Side-chain replacements in a minibinder against sporulation protein YabP

The site on YabP presents a mixed chemical problem. It includes an exposed β-strand whose backbone can accept a partner strand, with hydrophobic side chains lying close to polar and charged ones. A binder has to cover the former without stranding the latter away from water. All structures and outcomes described here come from computational prediction of the interface, and none is measured.

Target sequence: MEHSISLKDRSNLVISGVDHIYSFNDKRVELLTSAGRLIVEGEGLDMNKLNLEESIISVEGTVNSINYAKDKKPEEKFFKKVFK

Starting binder, 94 residues: GKIRLRIVFTKDFTNTAESEDGNLIVIVRRESAKILIIFRLKDGRKMAMSIPDIKGKSKEEIKEEIEEALEELIEIAEEELGEEFELELEIEFQ

The predicted pose of the binder on its target:
């Protein structure tokens, strides 16, 4: 499955090749894609379309950064919480 | 507030629960071997996690993963809303 991202006007982000959503909220999206772990940061982020069978996510909002992390989501000890 | 979520575990499902005061909506959806959990806050913000592949997992393993994801999202929702939630989860495996 091919992974791609398409960003229009820094506000319409379509991501394909999505295997897993580690976390999504209005400021941050963390995904596993076929090309690795992808972190999107922004403001007012909202999932308009989410189709797991087609492995596509459509995100609207203000996108501040798109970053590919070098490894899978790290397991953090702790108390838990927000980033788990 | 109290949230009662009942899941009838079929090949494809969507189950929704709402807190007593309407400040939090919890959606659990299954598409094939993947489970998506979405929290929608009163102000329209969404939070989500997925469970990537349940193929080959036992009923107990699936339940634990759903519970763990719900607990993580509940903690975040409590922090964002300033309100405590008590989640009652019931899963009926076919």
């Amino acid at each position: 499955m091919e992974h791609s991202i398409s960003l229009k006007d820094r506000s319409n982000l379509v991501i394909s090749g999505v295997d897993h959503i580690y976390s999504f909220n209005d400021k941050r999206v963390e995904l596993l894609t076929s090309a690795g772990r992808l972190i999107v940061e922004g403001e007012g982020l909202d999932m308009n379309k989410l189709n797991l069978e087609e492995s596509i996510i459509s995100v609207e909002g203000t996108v501040n950064s798109i970053n590919y992390a070098k490894d899978k989501k790290p397991e953090e000890k702790f108390f838990k919480k927000v980033f788990k | 507030g109290k949230i009662r979520l009942r899941i009838v575990f079929t090949k494809d499902f969507t189950n929704t629960a709402e807190s007593e005061d309407g400040n939090l909506i919890v959606i659990v959806r299954r598409e094939s071997a993947k489970i998506l959990i979405i929290f929608r806050l009163k102000d329209g913000r969404k939070m989500a996690m997925s469970i990537p592949d349940i193929k080959g997992k036992s009923k107990e393993e699936i339940k634990e993963e759903i519970e763990e994801a719900l607990e993580e999202l509940i903690e975040i929702a409590e922090e964002e809303l300033g309100e405590e939630f008590e989640l009652e989860l019931e899963i009926e495996f076919q």

In the starting model, the binder's fifth strand pairs with the target backbone at I21 and F24, while its third and fourth strands meet target L50, L52 and E53. Each trial is compared with the reference, the best design up to that point, and its replacements are kept only if it becomes the new reference.

Trial 1 makes A48L. Binder A48, on the fifth strand, shares backbone hydrogen bonding with target F24 and touches target M47. The replacement is predicted to weaken binding greatly. The variant cannot be placed reliably on the target, so the cause is uncertain, although leucine's forked end may fit poorly in this arrangement.

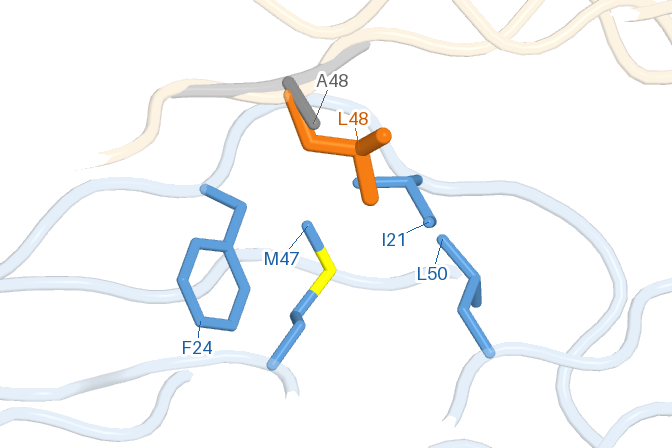
A48L overlaid on the reference pose near target I21, F24, M47 and L50, with the old side chain gray, the new one orange and target residues blue. The close-ups each come from a single predicted structure, whose polar contacts are dashed; only those that persist from model to model count as bonds in the text.

Trial 2 combines K34H and S50T. Binder K34 rests against target L52, and binder S50 hydrogen-bonds to target H20 and the I21 backbone. The pair leaves the modelled hold on the target looser. No dependable binding arrangement emerges. Histidine's shorter reach or threonine's extra methyl group could be responsible.

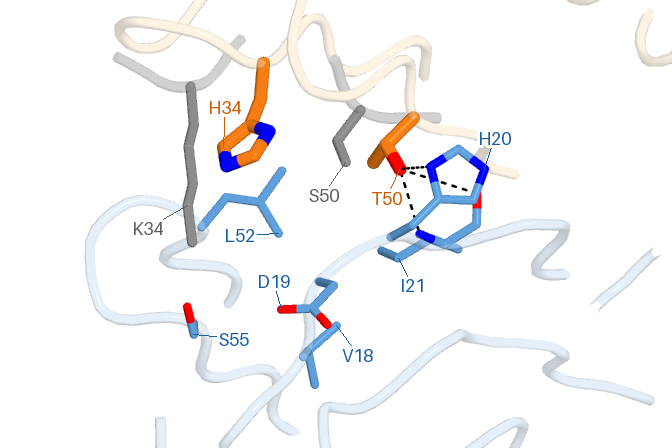
S50T and K34H with target H20, I21, L52 and S55.

Trial 3 combines T10N and M47F. Binder T10 lies in a loop without lasting target contact, and binder M47 touches target N25. The replacements have a roughly neutral influence on predicted binding. Binder N10 stays clear of the target and F47 still meets N25, suggesting that the ring merely substitutes for methionine.

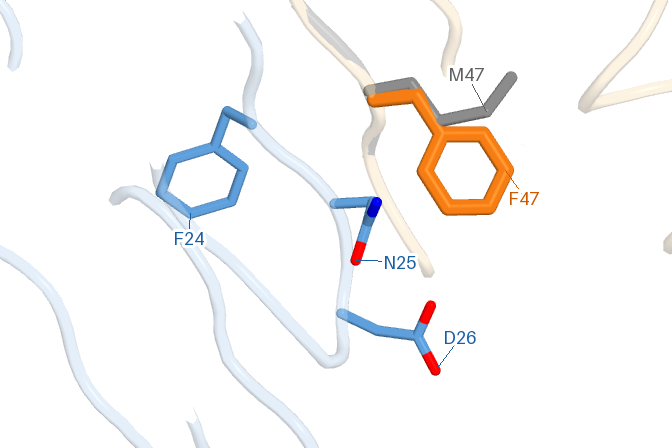
M47F beside target F24, N25 and D26.

Trial 4 combines K46V and S50T. Binder K46 lies against target D46, forms a salt bridge with it and hydrogen-bonds to the target M47 backbone, while binder S50 engages target H20 and I21. The pair is expected to weaken the complex greatly. Its placement is unresolved. Valine cannot supply lysine's charge or side-chain hydrogen bond, but S50T may also contribute.

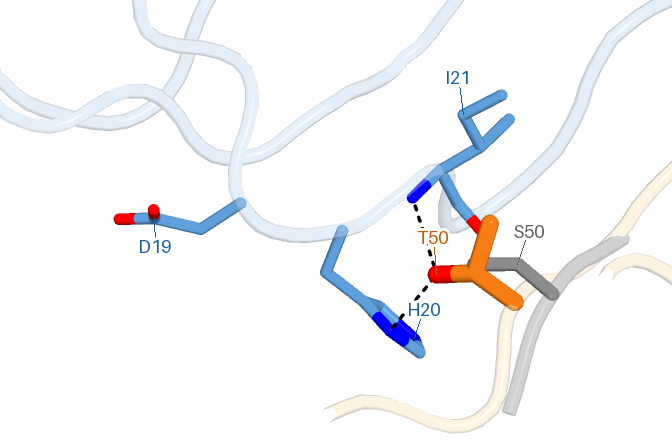
S50T beside target D19, H20 and I21.

Trial 5 combines K46Y and E72Q. Binder K46 links to target D46 and M47, whereas binder E72, in the helix, has no regular target partner. Predicted binding weakens sharply, and the model finds no trustworthy position for the variant. Loss of the salt bridge is a plausible cause, though it is not tested alone here.

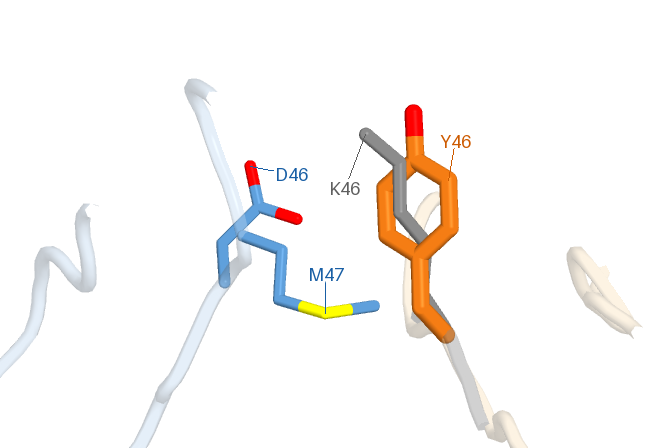
K46Y overlaid on the reference pose, with target D46 and M47.

Trial 6 combines K34H and P52T. Binder K34 contacts target L52, and binder P52, in the loop after the fifth strand, leans on target H20. The modelled hold becomes looser, again without a reliable arrangement. K34H is shared with trial 2 and so falls under suspicion, but removing proline could also relax the loop.

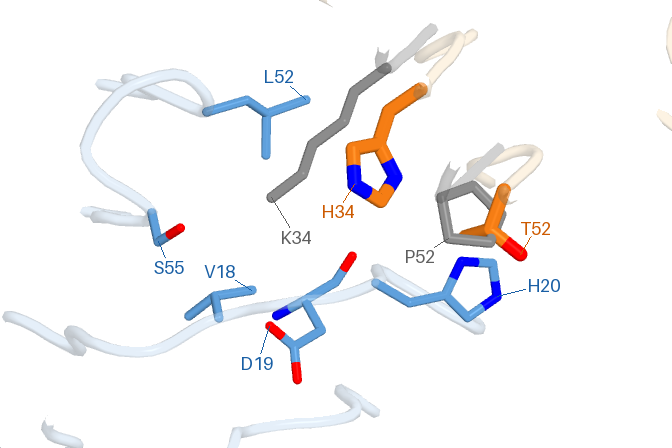
K34H and P52T with target D19, H20, L52 and S55.

Trial 7 combines E72R and I76E in the binder's helix, where neither original residue keeps contact with the target. The pair strongly favors predicted binding and becomes the reference. Binder E76 now touches and hydrogen-bonds to target N25, while R72 gains no persistent partner. Binder M47 loses its packing against N25, and binder E31 comes near the like-charged target E53. A carboxylate accepting a hydrogen bond from the asparagine amide is the likeliest benefit, although the two replacements are not separated.

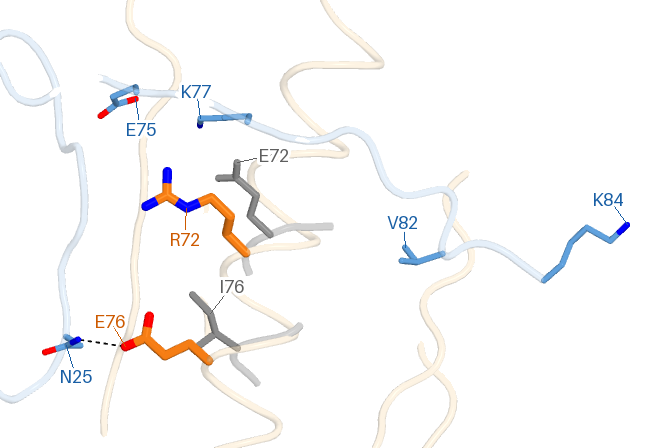
E72R and I76E with target N25, E75, K77, V82 and K84.

Trial 8 makes A33N at a binder loop position that does not engage the target. It is expected to leave the complex essentially unchanged. The asparagine also finds no partner, which probably explains the result. Elsewhere, binder R29 loses its hydrogen bond to the target L50 backbone, and binder E31 is no longer close to the charge of target E53.

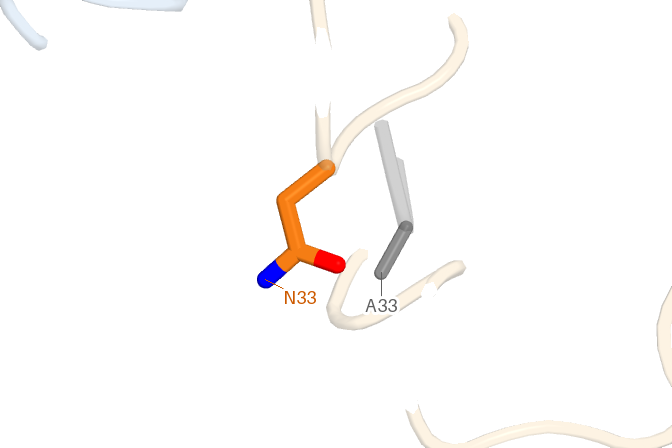
A33N, with no target residue near enough to be drawn.

Trial 9 combines E31A and L36V. Binder E31 hydrogen-bonds to the backbone of target L52 and E53 but sits near the negative E53 side chain, and binder L36 touches target L50. The pair improves predicted binding and is carried forward. Binder A31 now contacts target L52, and V36 contacts both L50 and L52. Binder K34 gains a hydrogen bond to target S55, while the binder S50 backbone loses one to target H20. Relief of charge repulsion and a closer fit around the leucines may both contribute.

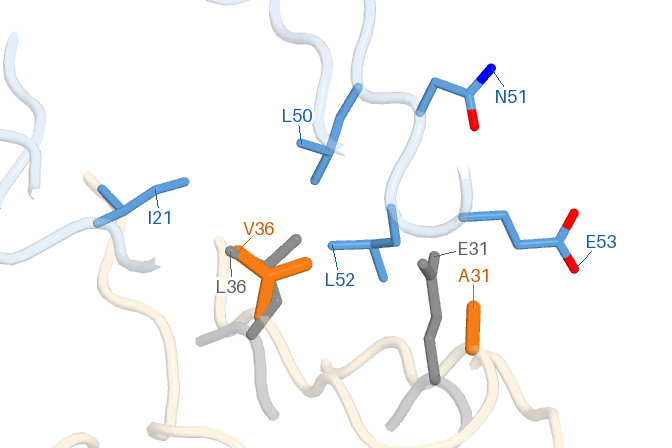
E31A and L36V with target I21, L50, N51, L52 and E53.

Trial 10 combines I38M and R45H. Binder I38 touches target M47, and binder R45 lies against target D26, near the like-charged K27. The pair leaves the computed hold looser. Both new residues keep the packing partners, but binder A31 loses target L52, binder K34 loses its hydrogen bonds to target L52 and S55, and binder E80 approaches target D26. Removing a positive charge beside that aspartate may be costly, as may the more flexible methionine.

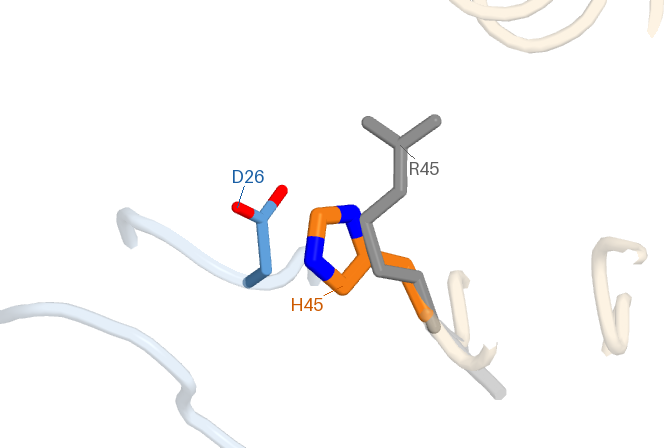
R45H beside target D26.

Trial 11 makes A48I. In the current reference, binder A48 contributes only its backbone pairing with target F24. The replacement favors predicted binding and enters the reference. The binder shifts, and I48 keeps the pairing while nestling against target I21, F24 and M47. Binder A31 loses its contact with target L52, and binder K34 its hydrogen bonds to target L52 and S55. Isoleucine probably fills a hydrophobic recess, and its β-branched shape suits a strand. Leucine was tried in a different background, so shape may not be the whole difference.

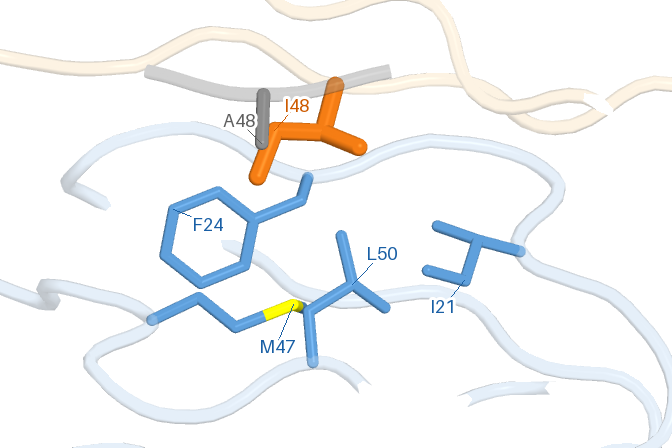
A48I with target I21, F24, M47 and L50.

Trial 12 combines L5M and D12H, on the binder's first and second strands. Neither residue has a lasting target contact in the reference. The pair is expected to leave the complex about as it was. Neither new side chain engages the target steadily, consistent with both lying outside the main interface.

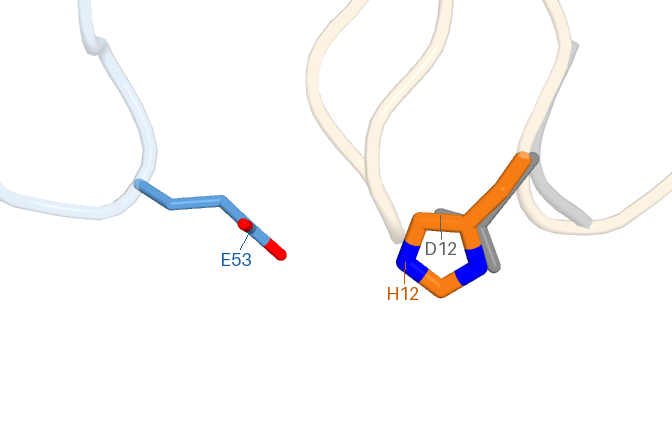
D12H near target E53.

Trial 13 makes L70M at a binder helix position that does not contact the target. It weakens predicted binding. The methionine gains no target partner, and binder K34 recovers a hydrogen bond to the target L52 backbone. These contacts do not explain the loss, which might arise within the binder's own fold.

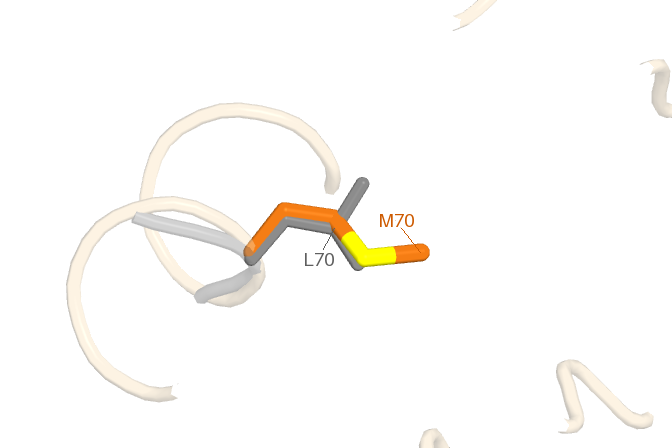
L70M, with no target residue close enough to show.

Trial 14 combines R29E and M47I. Binder R29 hydrogen-bonds to the target L50 backbone, and binder M47 only grazes target F24 and N25. The modelled hold becomes much looser, with no credible placement. Glutamate cannot donate arginine's hydrogen bond, which offers an explanation, though an effect of M47I cannot be excluded.

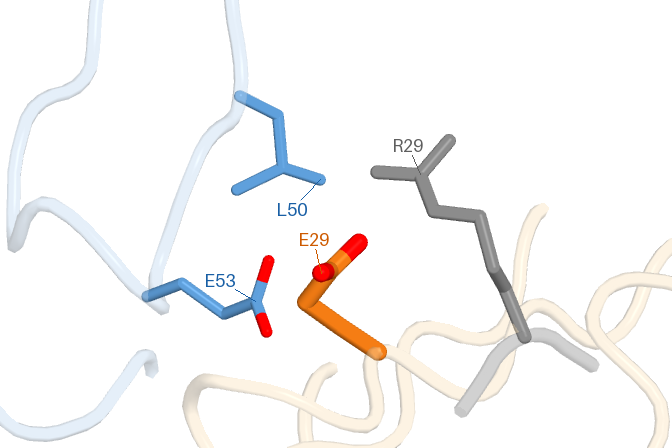
R29E overlaid on the reference pose, with target L50 and E53.

Trial 15 makes K46L alone, at the binder lysine that bridges to target D46 and bonds to the target M47 backbone. It strongly disfavors predicted binding, and the binder's position becomes uncertain. Valine, tyrosine and leucine all lack the charged amino group, so that group probably matters more than side-chain bulk.

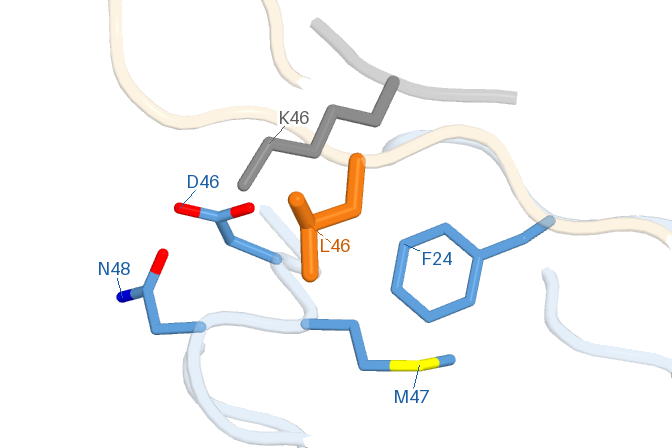
K46L with target F24, D46, M47 and N48.

Trial 16 makes D12H alone. Binder D12 sat near target E53 at the start but has no regular contact in the reference. The replacement is expected to leave the complex practically unchanged. The histidine just brushes target E53, while binder A31 regains target L52 and binder K34 regains target S55. Position 12 appears too peripheral for this exchange to matter.

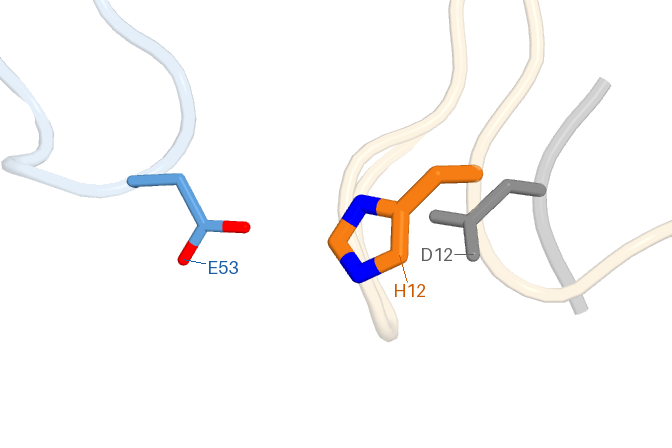
D12H beside target E53.

Trial 17 makes R29E alone, replacing the binder arginine that bonds to the target L50 backbone. It greatly weakens predicted binding. The binder shifts, and E29 rests against target L52, close to the negative E53. Binder A31 loses its contact with target E53, and binder K34 its contact with target L52. Exchanging a hydrogen-bond donor for a repelling charge is the likely cause, and could also account for trial 14.

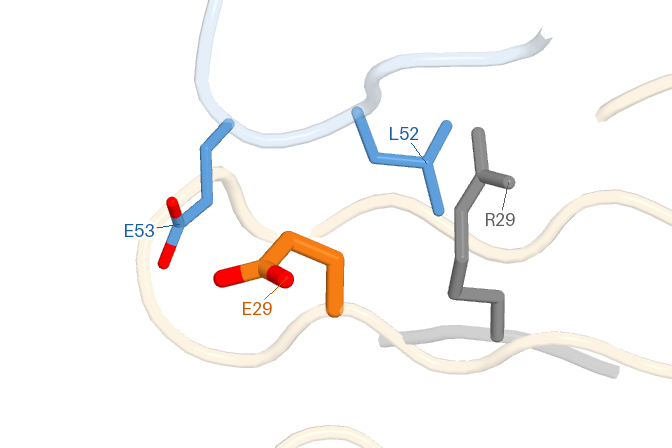
R29E with target L52 and E53, the earlier binder overlaid on the new pose.

The best design overall is that of trial 11, carrying E31A, L36V, A48I, E72R and I76E. Its interface is modelled with confidence, and its predicted binding is far better than that of the starting binder.

Final sequence: GKIRLRIVFTKDFTNTAESEDGNLIVIVRRASAKIVIIFRLKDGRKMIMSIPDIKGKSKEEIKEEIEEALERLIEEAEEELGEEFELELEIEFQ

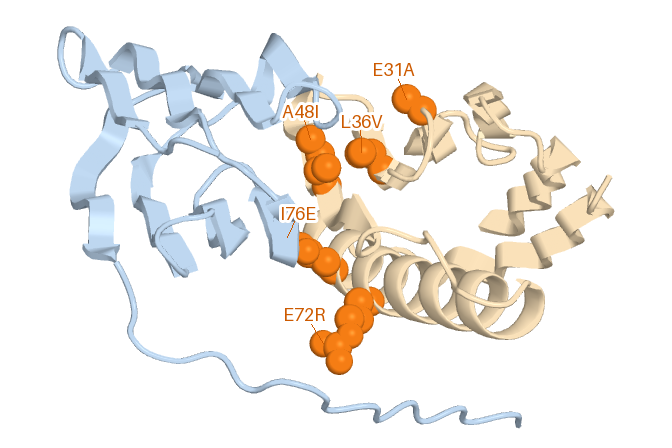
The final complex, with the target pale blue, the binder pale orange and side chains that differ from the start as orange spheres.

The predictions favor a binder strand paired with target I21 and F24, with isoleucine at binder position 48 against target I21, F24 and M47. They favor keeping binder K46 for target D46 and the M47 backbone, and binder R29 for the target L50 backbone. On evidence from paired replacements only, they also favor small nonpolar residues at binder positions 31 and 36 beside target L50, L52 and E53, and binder E76, introduced with R72, facing target N25. Binder K34, R45, S50 and P52 complete the interface and are best retained, though none is tested alone.

The predictions argue against uncharged residues at binder position 46, negative charge close to target E53, and methionine at binder position 70. They also caution against treating leucine and isoleucine as interchangeable at binder position 48.